Researcher: The target is the recombination protein NinB from Betaproteobacteria, or possibly one domain of it: MTAVTQTLFREFVIRTPDTAKGLVAYLKQHVGPAVQRGRPLRVIVTEEETRRTNEQNRFFHGPVLDAIAEQAWWGGKQYPKEFWKEYFRRRYLLKDEYQTPDGEIVQTYWSTADLSSGRFSAFLNQVQAEAASEWGVEFQ

The starting binder is an antibody Fv: VH: EVQLQQSGAELVKPGASVKLSCTASGFTITDGMSHWVKQRPEQGLEWIGRINAVNGRTKYDPKFQGKATITADTSSNSAYLQLSSLTSEDTAVYYCSRLGPGSGRDYWGQGTLVTVSA VL: DIQMTQSPSSLSASLGGKVTITCKASQDVLNFFAWYQHKPGKGPRLLIHYATNLQPGIPSRFSGSGSGRDYSFSISNLEPEDIATYYCLQSKDGLTFGGGTKLEIK

Structure prediction before any mutation:
């Protein structure tokens, strides 16, 4: 029995078509041996922006909202994660505002899934700062 | 109407202690944190520290560690600042505040003058 | 510990004029930054929060700008009630007030 200690993990960021040559060379070198060992390579191709926003979205819905729901008291009570999610969306993620013919104001808000990485980073900073300063929430 | 009402002026001797009070109306002190800010004559504003009235946790500026003690009493909707081992450097106006520089929910008391004089 | 350098320490300006006050933080404060007005005998009043957001009821002749370490505050169309001391505040890590700017109207 030979213990294969090569756990292949390599990440490429393809910023120009020319940088893809490194990825092709890497695959040519490693695919054959990986198949031969019975440990096929998994290749995930996604936009760099999408990967980063998915990570940001998990961070928001997990640790950030968990900390706020657990630690923040408002009006002598705590609120669940879904309350805080909607509260911060309405505060920071205004998308469009319309006025009906009857004079009512209708506002729409971005889903966090639709934010660019830069907008998500700003949103996360706003949420954490407000939670810390307003309710004393600590983030780790 | 939101209001933070502070206790009256104090005249105290060096080496003594003083305890200032701040009572909220129109909101509960559990709705955020209570802060204390110092202003010496002809000087700027200095943050002393804050308390989370729900869990009693405090944070102080290093300059005031050991000098100031901040407490809260949710039943009276009040926060307190105790200053110990008073010197002439402690002569100042002391403000309590519900500071909200991130959200804009910001309220201040009228200030309490503490005069330390032999 | 974040240091705040506020400039100038005092200003004199004419009614109807414009003034600008600046603050520089010792590190990036990510727009967790506010401007306060303070008049003798009263508690400080928040004018602008999160660097640029005007408080409800504050006239639009007050404005804030900046990012990173460098922040500015302006008052246009100066009125007599604008005589006060103005402070910046960072809230990213602890709280630090600037040294203040005393505004007089000549």
């Amino acid at each position: 029995m030979t213990a294969v200690t090569q756990t292949l993990f390599r990440e490429f960021v393809i910023r120009t078509p020319d940088t893809a040559k490194g990825l092709v060379a890497y695959l040519k070198q490693h695919v054959g041996p990986a198949v031969q060992r019975g440990r096929p390579l998994r290749v995930i191709v996604t936009e760099e922006e999408t990967r980063r926003t998915n990570e940001q979205n998990r961070f928001f819905h997990g640790p950030v909202l968990d900390a706020i729901a657990e630690q923040a008291w408002w009006g002598g009570k705590q609120y669940p994660k879904e309350f805080w999610k909607e509260y911060f969306r309405r505060r920071y993620l205004l998308k469009d505002e319309y006025q009906t013919p009857d004079g009512e104001i209708v506002q729409t808000y971005w889903s966090t899934a639709d934010l660019s990485s830069g907008r998500f980073s700003a949103f996360l900073n706003q949420v954490q700062a407000e939670a810390a300063s307003e309710w004393g929430v600590e983030f780790q | 109407e939101v209001q933070l009402q502070q206790s009256g002026a104090e005249l105290v001797k060096p080496g003594a202690s003083v305890k200032l009070s701040c009572t909220a109306s129109g909101f509960t002190i559990t709705d955020g944190m209570s802060h204390w800010v110092k202003q010496r004559p002809e000087q700027g504003l200095e943050w002393i520290g804050r308390i989370n009235a729900v869990n009693g946790r405090t944070k102080y500026d290093p300059k005031f560690q050991g000098k100031a003690t901040i407490t809260a009493d949710t039943s009276s909707n009040s926060a307190y600042l105790q200053l110990s081992s008073l010197t002439s450097e402690d002569t100042a106006v002391y403000y309590c505040s519900r500071l909200g520089p991130g959200s804009g929910r910001d309220y201040w008391g009228q200030g309490t003058l503490v005069t330390v004089s032999a | 510990d974040i240091q705040m350098t506020q400039s100038p320490s005092s200003l004199s300006a004419s009614l109807g004029g414009k003034v600008t006050i600046t603050c520089k933080a010792s590190q990036d404060v990510l727009n967790f930054f506010a401007w306060y007005q303070h008049k003798p005998g009263k508690g400080p009043r928040l004018l602008i929060h999160y660097a640029t957001n005007l408080q409800p009821g504050i006239p639009s002749r007050f404005s804030g700008s900046g990012s990173g370490r460098d922040y500015s505050f302006s008052i246009s169309n100066l009125e007599p009630e604008d005589i006060a001391t103005y402070y910046c505040l960072q809230s990213k890590d602890g709280l630090t007030f600037g040294g203040g700017t005393k505004l007089e109207i000549k």

Where is the site?

Modeller: It spans the target's helical surface around Gln126 to Trp135, nearby Arg91 and Tyr92, and loop residues Trp73 to Gly76, Gly136 and Glu138. All structures and binding effects here are computed, not measured. Binder residues are labelled VH or VL and numbered sequentially along each chain; unlabelled residues are the target's.

Researcher: Would VH D31H make a stronger or a weaker candidate?

Modeller: Weaker, the prediction suggests. VH Asp31 in CDR-H1 rests against Trp74 and hydrogen-bonds to the Gly75 backbone. Histidine cannot be placed reliably, so it is only an inference that a small hydrogen-bond acceptor suits this loop better.

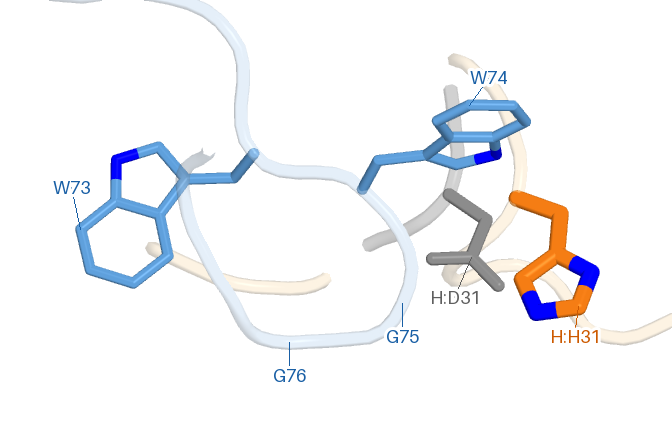
VH D31H beside Trp73 to Gly76, with the old side chain gray, the new one orange and target residues blue. These views use one predicted model apiece and draw its polar contacts as dashes; the text counts only contacts that most of the models share.

Researcher: How would you classify VH V54F/G100N: enhancing, neutral or detrimental?

Modeller: Detrimental, as modelled. VH Val54 in CDR-H2 contacts Trp73, while VH Gly100 in CDR-H3 only grazes Glu134. Both replacements have uncertain positions, so contacts cannot explain the decline.

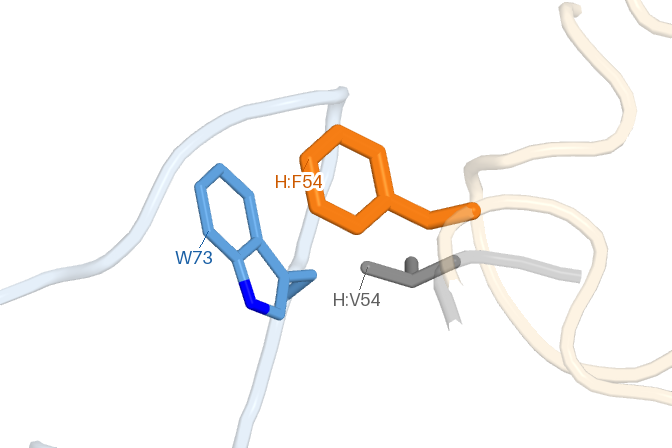
VH V54F beside Trp73.

Researcher: Is VH D31Y/L99K predicted to strengthen or weaken binding?

Modeller: To weaken it. The design removes the aspartate that holds Gly75 and puts a charge at VH Leu99, a CDR-H3 residue brushing Ser133 and Glu134. Neither new side chain is placed with confidence, though losing the aspartate plausibly contributes.

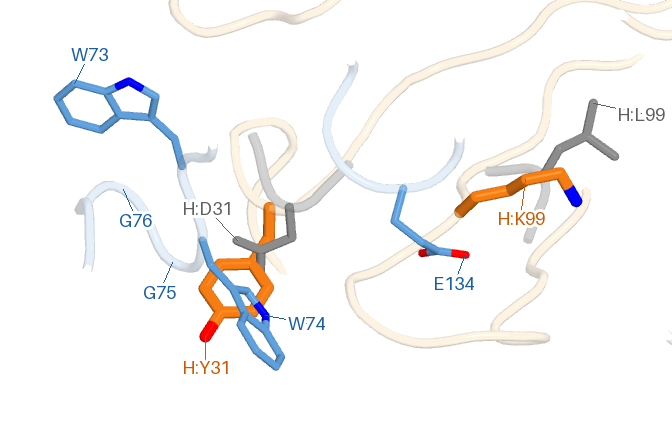
VH D31Y/L99K laid onto the earlier pose, with Trp73 to Gly76 and Glu134.

Researcher: Is VH G100N alone an upgrade over the parent sequence?

Modeller: No, it is a predicted sideways move, so the starting sequence stays. Asparagine contacts Glu134 more fully than glycine, but VH Arg98 and VH Arg105 lose their salt bridges to that glutamate, perhaps cancelling the benefit. This makes VH V54F the likelier culprit in the earlier pair.

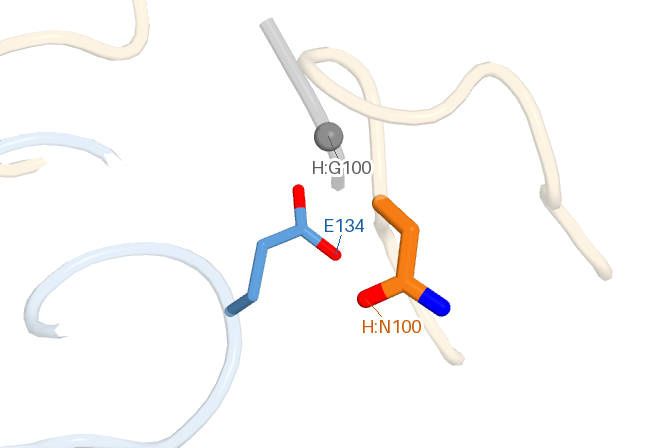
VH G100N beside Glu134.

Researcher: If we make VH I29T/G100K, do we lose affinity?

Modeller: No, predicted affinity rises, and this becomes the parent sequence. VH Thr29 in CDR-H1 meets Gly75, where isoleucine has no lasting contact. VH Lys100 lies against Glu134 and hydrogen-bonds to its backbone, although the same arginine salt bridges disappear. A long, positive side chain may suit this acidic spot, but neither substitution can be credited alone.

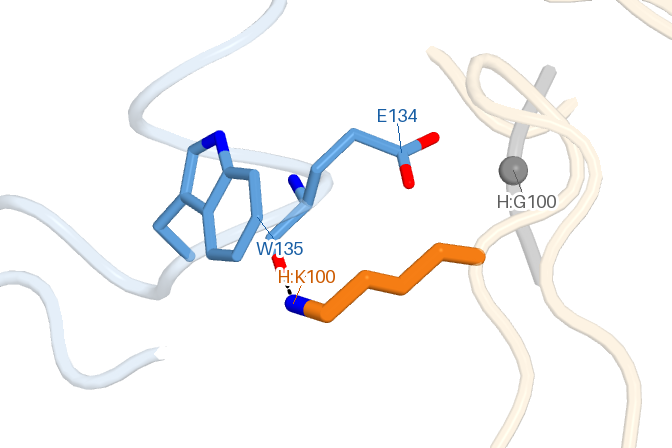
VH G100K with Glu134 and Trp135.

Researcher: Does VH P101K/R105F enhance binding?

Modeller: No, it reduces computed binding. In CDR-H3, VH Lys101 reaches Trp74 and Glu134, whereas proline only skims Glu134. However, VH Phe105 loses the arginine's contact with Trp74. That loss, or the loss of proline's rigidity, may outweigh the additions.

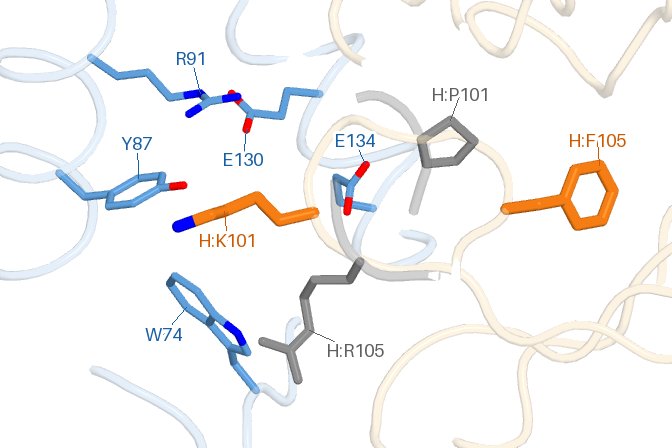
VH P101K/R105F near Trp74, Arg91 and Glu134, with the old binder laid onto the new pose.

Researcher: Would VL F32L be a stronger or a weaker candidate?

Modeller: Stronger, by prediction, and it is carried forward. Both side chains at this CDR-L1 position sit against Ala129 and Glu130, while VH Ser103 gains a backbone hydrogen bond to Glu134. The smaller leucine may let the neighbouring loops settle better against the helix.

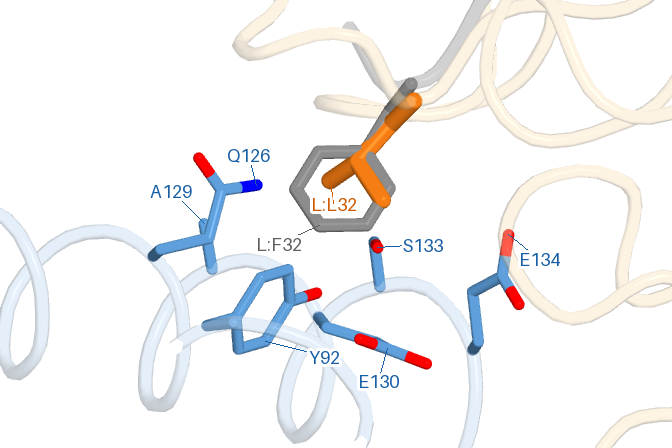
VL F32L with target residues including Ala129, Glu130 and Glu134.

Researcher: Is VH G102S with VL L30P enhancing, neutral or detrimental?

Modeller: Strongly detrimental in the prediction. The backbone of VH Gly102 hydrogen-bonds to Arg91 and Glu134, whereas serine merely brushes Glu130. VL Leu30 makes a backbone hydrogen bond to Gln126, which proline exchanges for contact with Asn125. Glycine allows unusual backbone angles and proline lacks an amide hydrogen, so either substitution could disrupt these bonds.

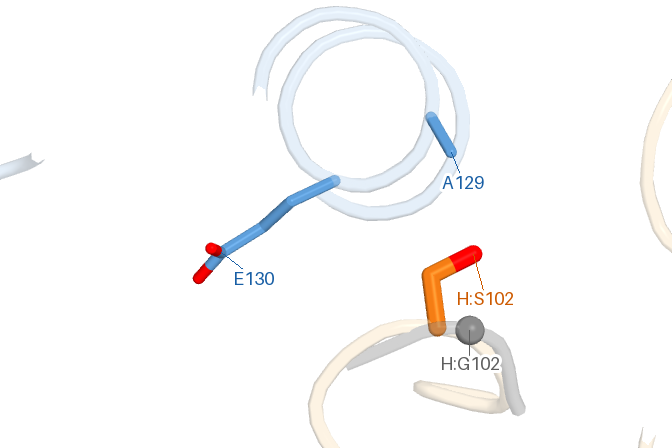
VH G102S near Ala129 and Glu130, with the old binder laid onto the new pose.

Researcher: Is VH V54L with VL L30I predicted to strengthen or weaken binding?

Modeller: It is predicted to weaken it. VH Leu54 still meets Trp73, but VL Ile30 touches Gln126 without the backbone hydrogen bond. VH Lys100 also loses Trp135, and VH Arg105 loses Trp74. Even conservative changes in shape seem able to shift the fit.

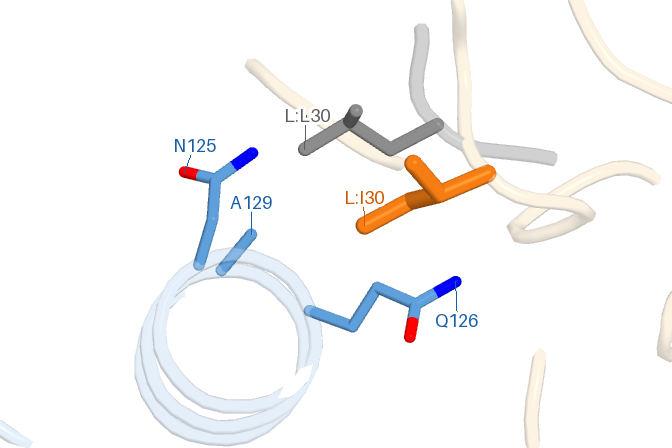
VL L30I with Asn125, Gln126 and Ala129.

Researcher: Is VH T30R/V54T an upgrade over the parent sequence?

Modeller: No, modelled binding is about the same, and the pair is not kept. VH Arg30 turns a marginal contact with Trp73 into a fuller one, while VH Thr54 largely gives up valine's contact with that ring. The effects may offset each other.

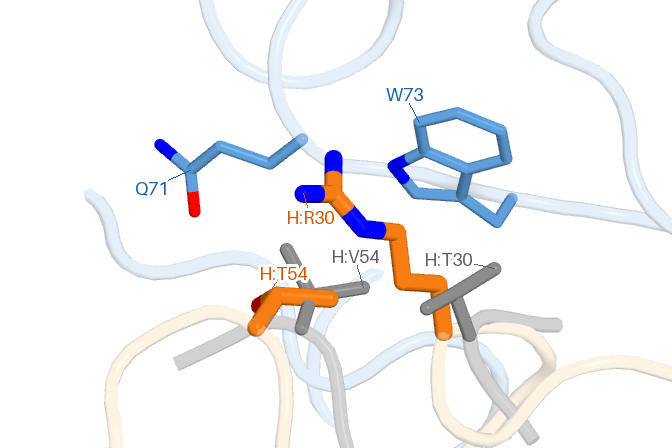
VH T30R/V54T with Gln71 and Trp73.

Researcher: If we combine VH N52L with VL Y50M, do we lose affinity?

Modeller: No, we are predicted to gain it, and both join the parent sequence. In CDR-H2, VH Leu52 replaces a hydrogen bond to the Gly136 backbone with nonpolar contact. In CDR-L2, VL Met50 only skims Arg91 and Tyr92, whereas tyrosine leans on Tyr92. These contacts do not readily explain the gain or show which substitution supplies it.

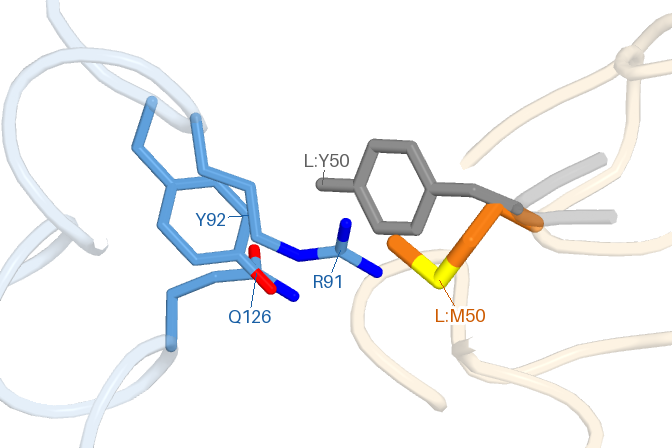
VL Y50M with Arg91, Tyr92 and Gln126.

Researcher: Does VH T29I with VL L32F enhance binding?

Modeller: No, predicted binding falls sharply. Both restore starting residues. VH Ile29 loses Gly75, and although VL Phe32 adds Ser133 to its contacts, VH Gly102 loses its hydrogen bond to Arg91. This agrees with the earlier designs favoring threonine and leucine, without dividing the blame.

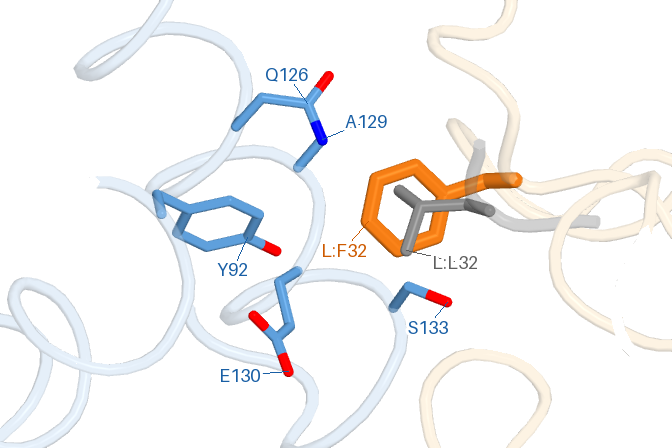
VL L32F with target residues including Ala129, Glu130 and Ser133.

Researcher: Would VH L99H be a stronger or a weaker candidate?

Modeller: Stronger, as computed, and it is kept. Leucine makes no consistent contact in the parent sequence, whereas histidine lies against Glu134 and hydrogen-bonds to it, plausibly giving the carboxylate a well-placed donor. CDR-H3 contacts also shift: VH Pro101 gains Trp135 and a backbone hydrogen bond to Trp74, while backbone bonds from VH Gly102 to Arg91 and VH Ser103 to Glu134 disappear.

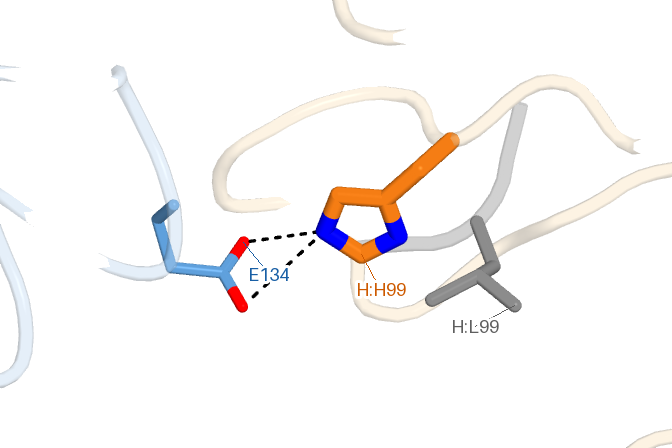
VH L99H beside Glu134.

Researcher: How would you classify the effect of VH D31L on affinity?

Modeller: Detrimental, by a large predicted margin. VH Asp31 now nestles against Trp73, Trp74 and Gly75 and hydrogen-bonds to the backbones of Gly75 and Gly76. Leucine's side chain cannot form those bonds and holds no stable contact, and VH Thr29 loses the loop too.

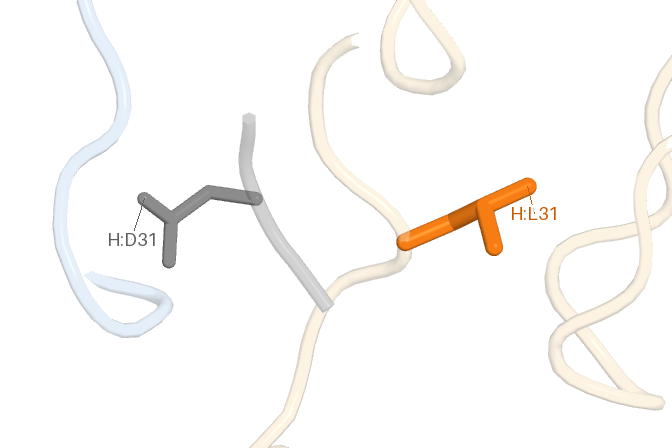
VH D31L, with the old binder laid onto the new pose and no target residue close enough to draw.

Researcher: Which design is best overall?

Modeller: The one carrying VH I29T/N52L/L99H/G100K and VL F32L/Y50M. It is predicted to bind far better than the start, with a confidently modelled interface: VH: EVQLQQSGAELVKPGASVKLSCTASGFTTTDGMSHWVKQRPEQGLEWIGRILAVNGRTKYDPKFQGKATITADTSSNSAYLQLSSLTSEDTAVYYCSRHKPGSGRDYWGQGTLVTVSA VL: DIQMTQSPSSLSASLGGKVTITCKASQDVLNLFAWYQHKPGKGPRLLIHMATNLQPGIPSRFSGSGSGRDYSFSISNLEPEDIATYYCLQSKDGLTFGGGTKLEIK

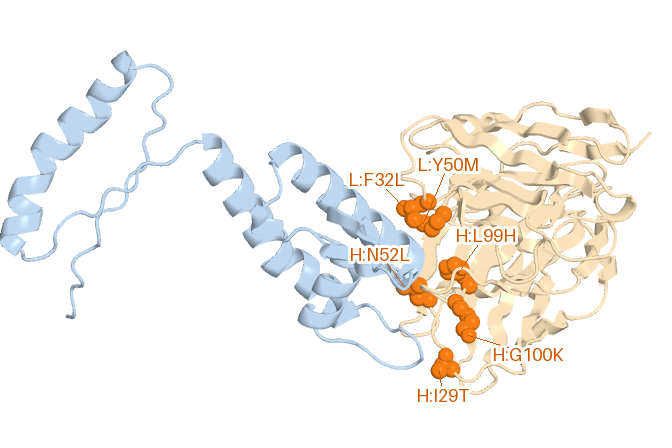
The final complex, with the target pale blue, the binder pale orange and side chains that differ from the start as orange spheres.

Researcher: What does this target want from a binder?

Modeller: At the Trp73 to Gly76 loop, the predictions favor small polar side chains, VH Asp31 above all and VH Thr29 beside it, with compact VH Val54 against Trp73. Around Glu134 and Trp135, they favor a hydrogen-bonding VH His99, supported by VH Met33 and the backbones of VH Pro101 and VH Gly102. Nonpolar VH Leu52 covers Gly136, and positive VH Arg57 pairs with Glu138. Along the helix, they favor leucine over phenylalanine at VL position 32, with hydrogen bonds from the VL Leu30 backbone to Gln126 and from VL Ser91 to Ser133.

They argue against replacing VH Asp31 and, less directly because the substitutions come in pairs, against enlarging VH Val54 or disturbing VH Pro101, VH Gly102 or VL Leu30. Extra contact alone does not guarantee better predicted binding.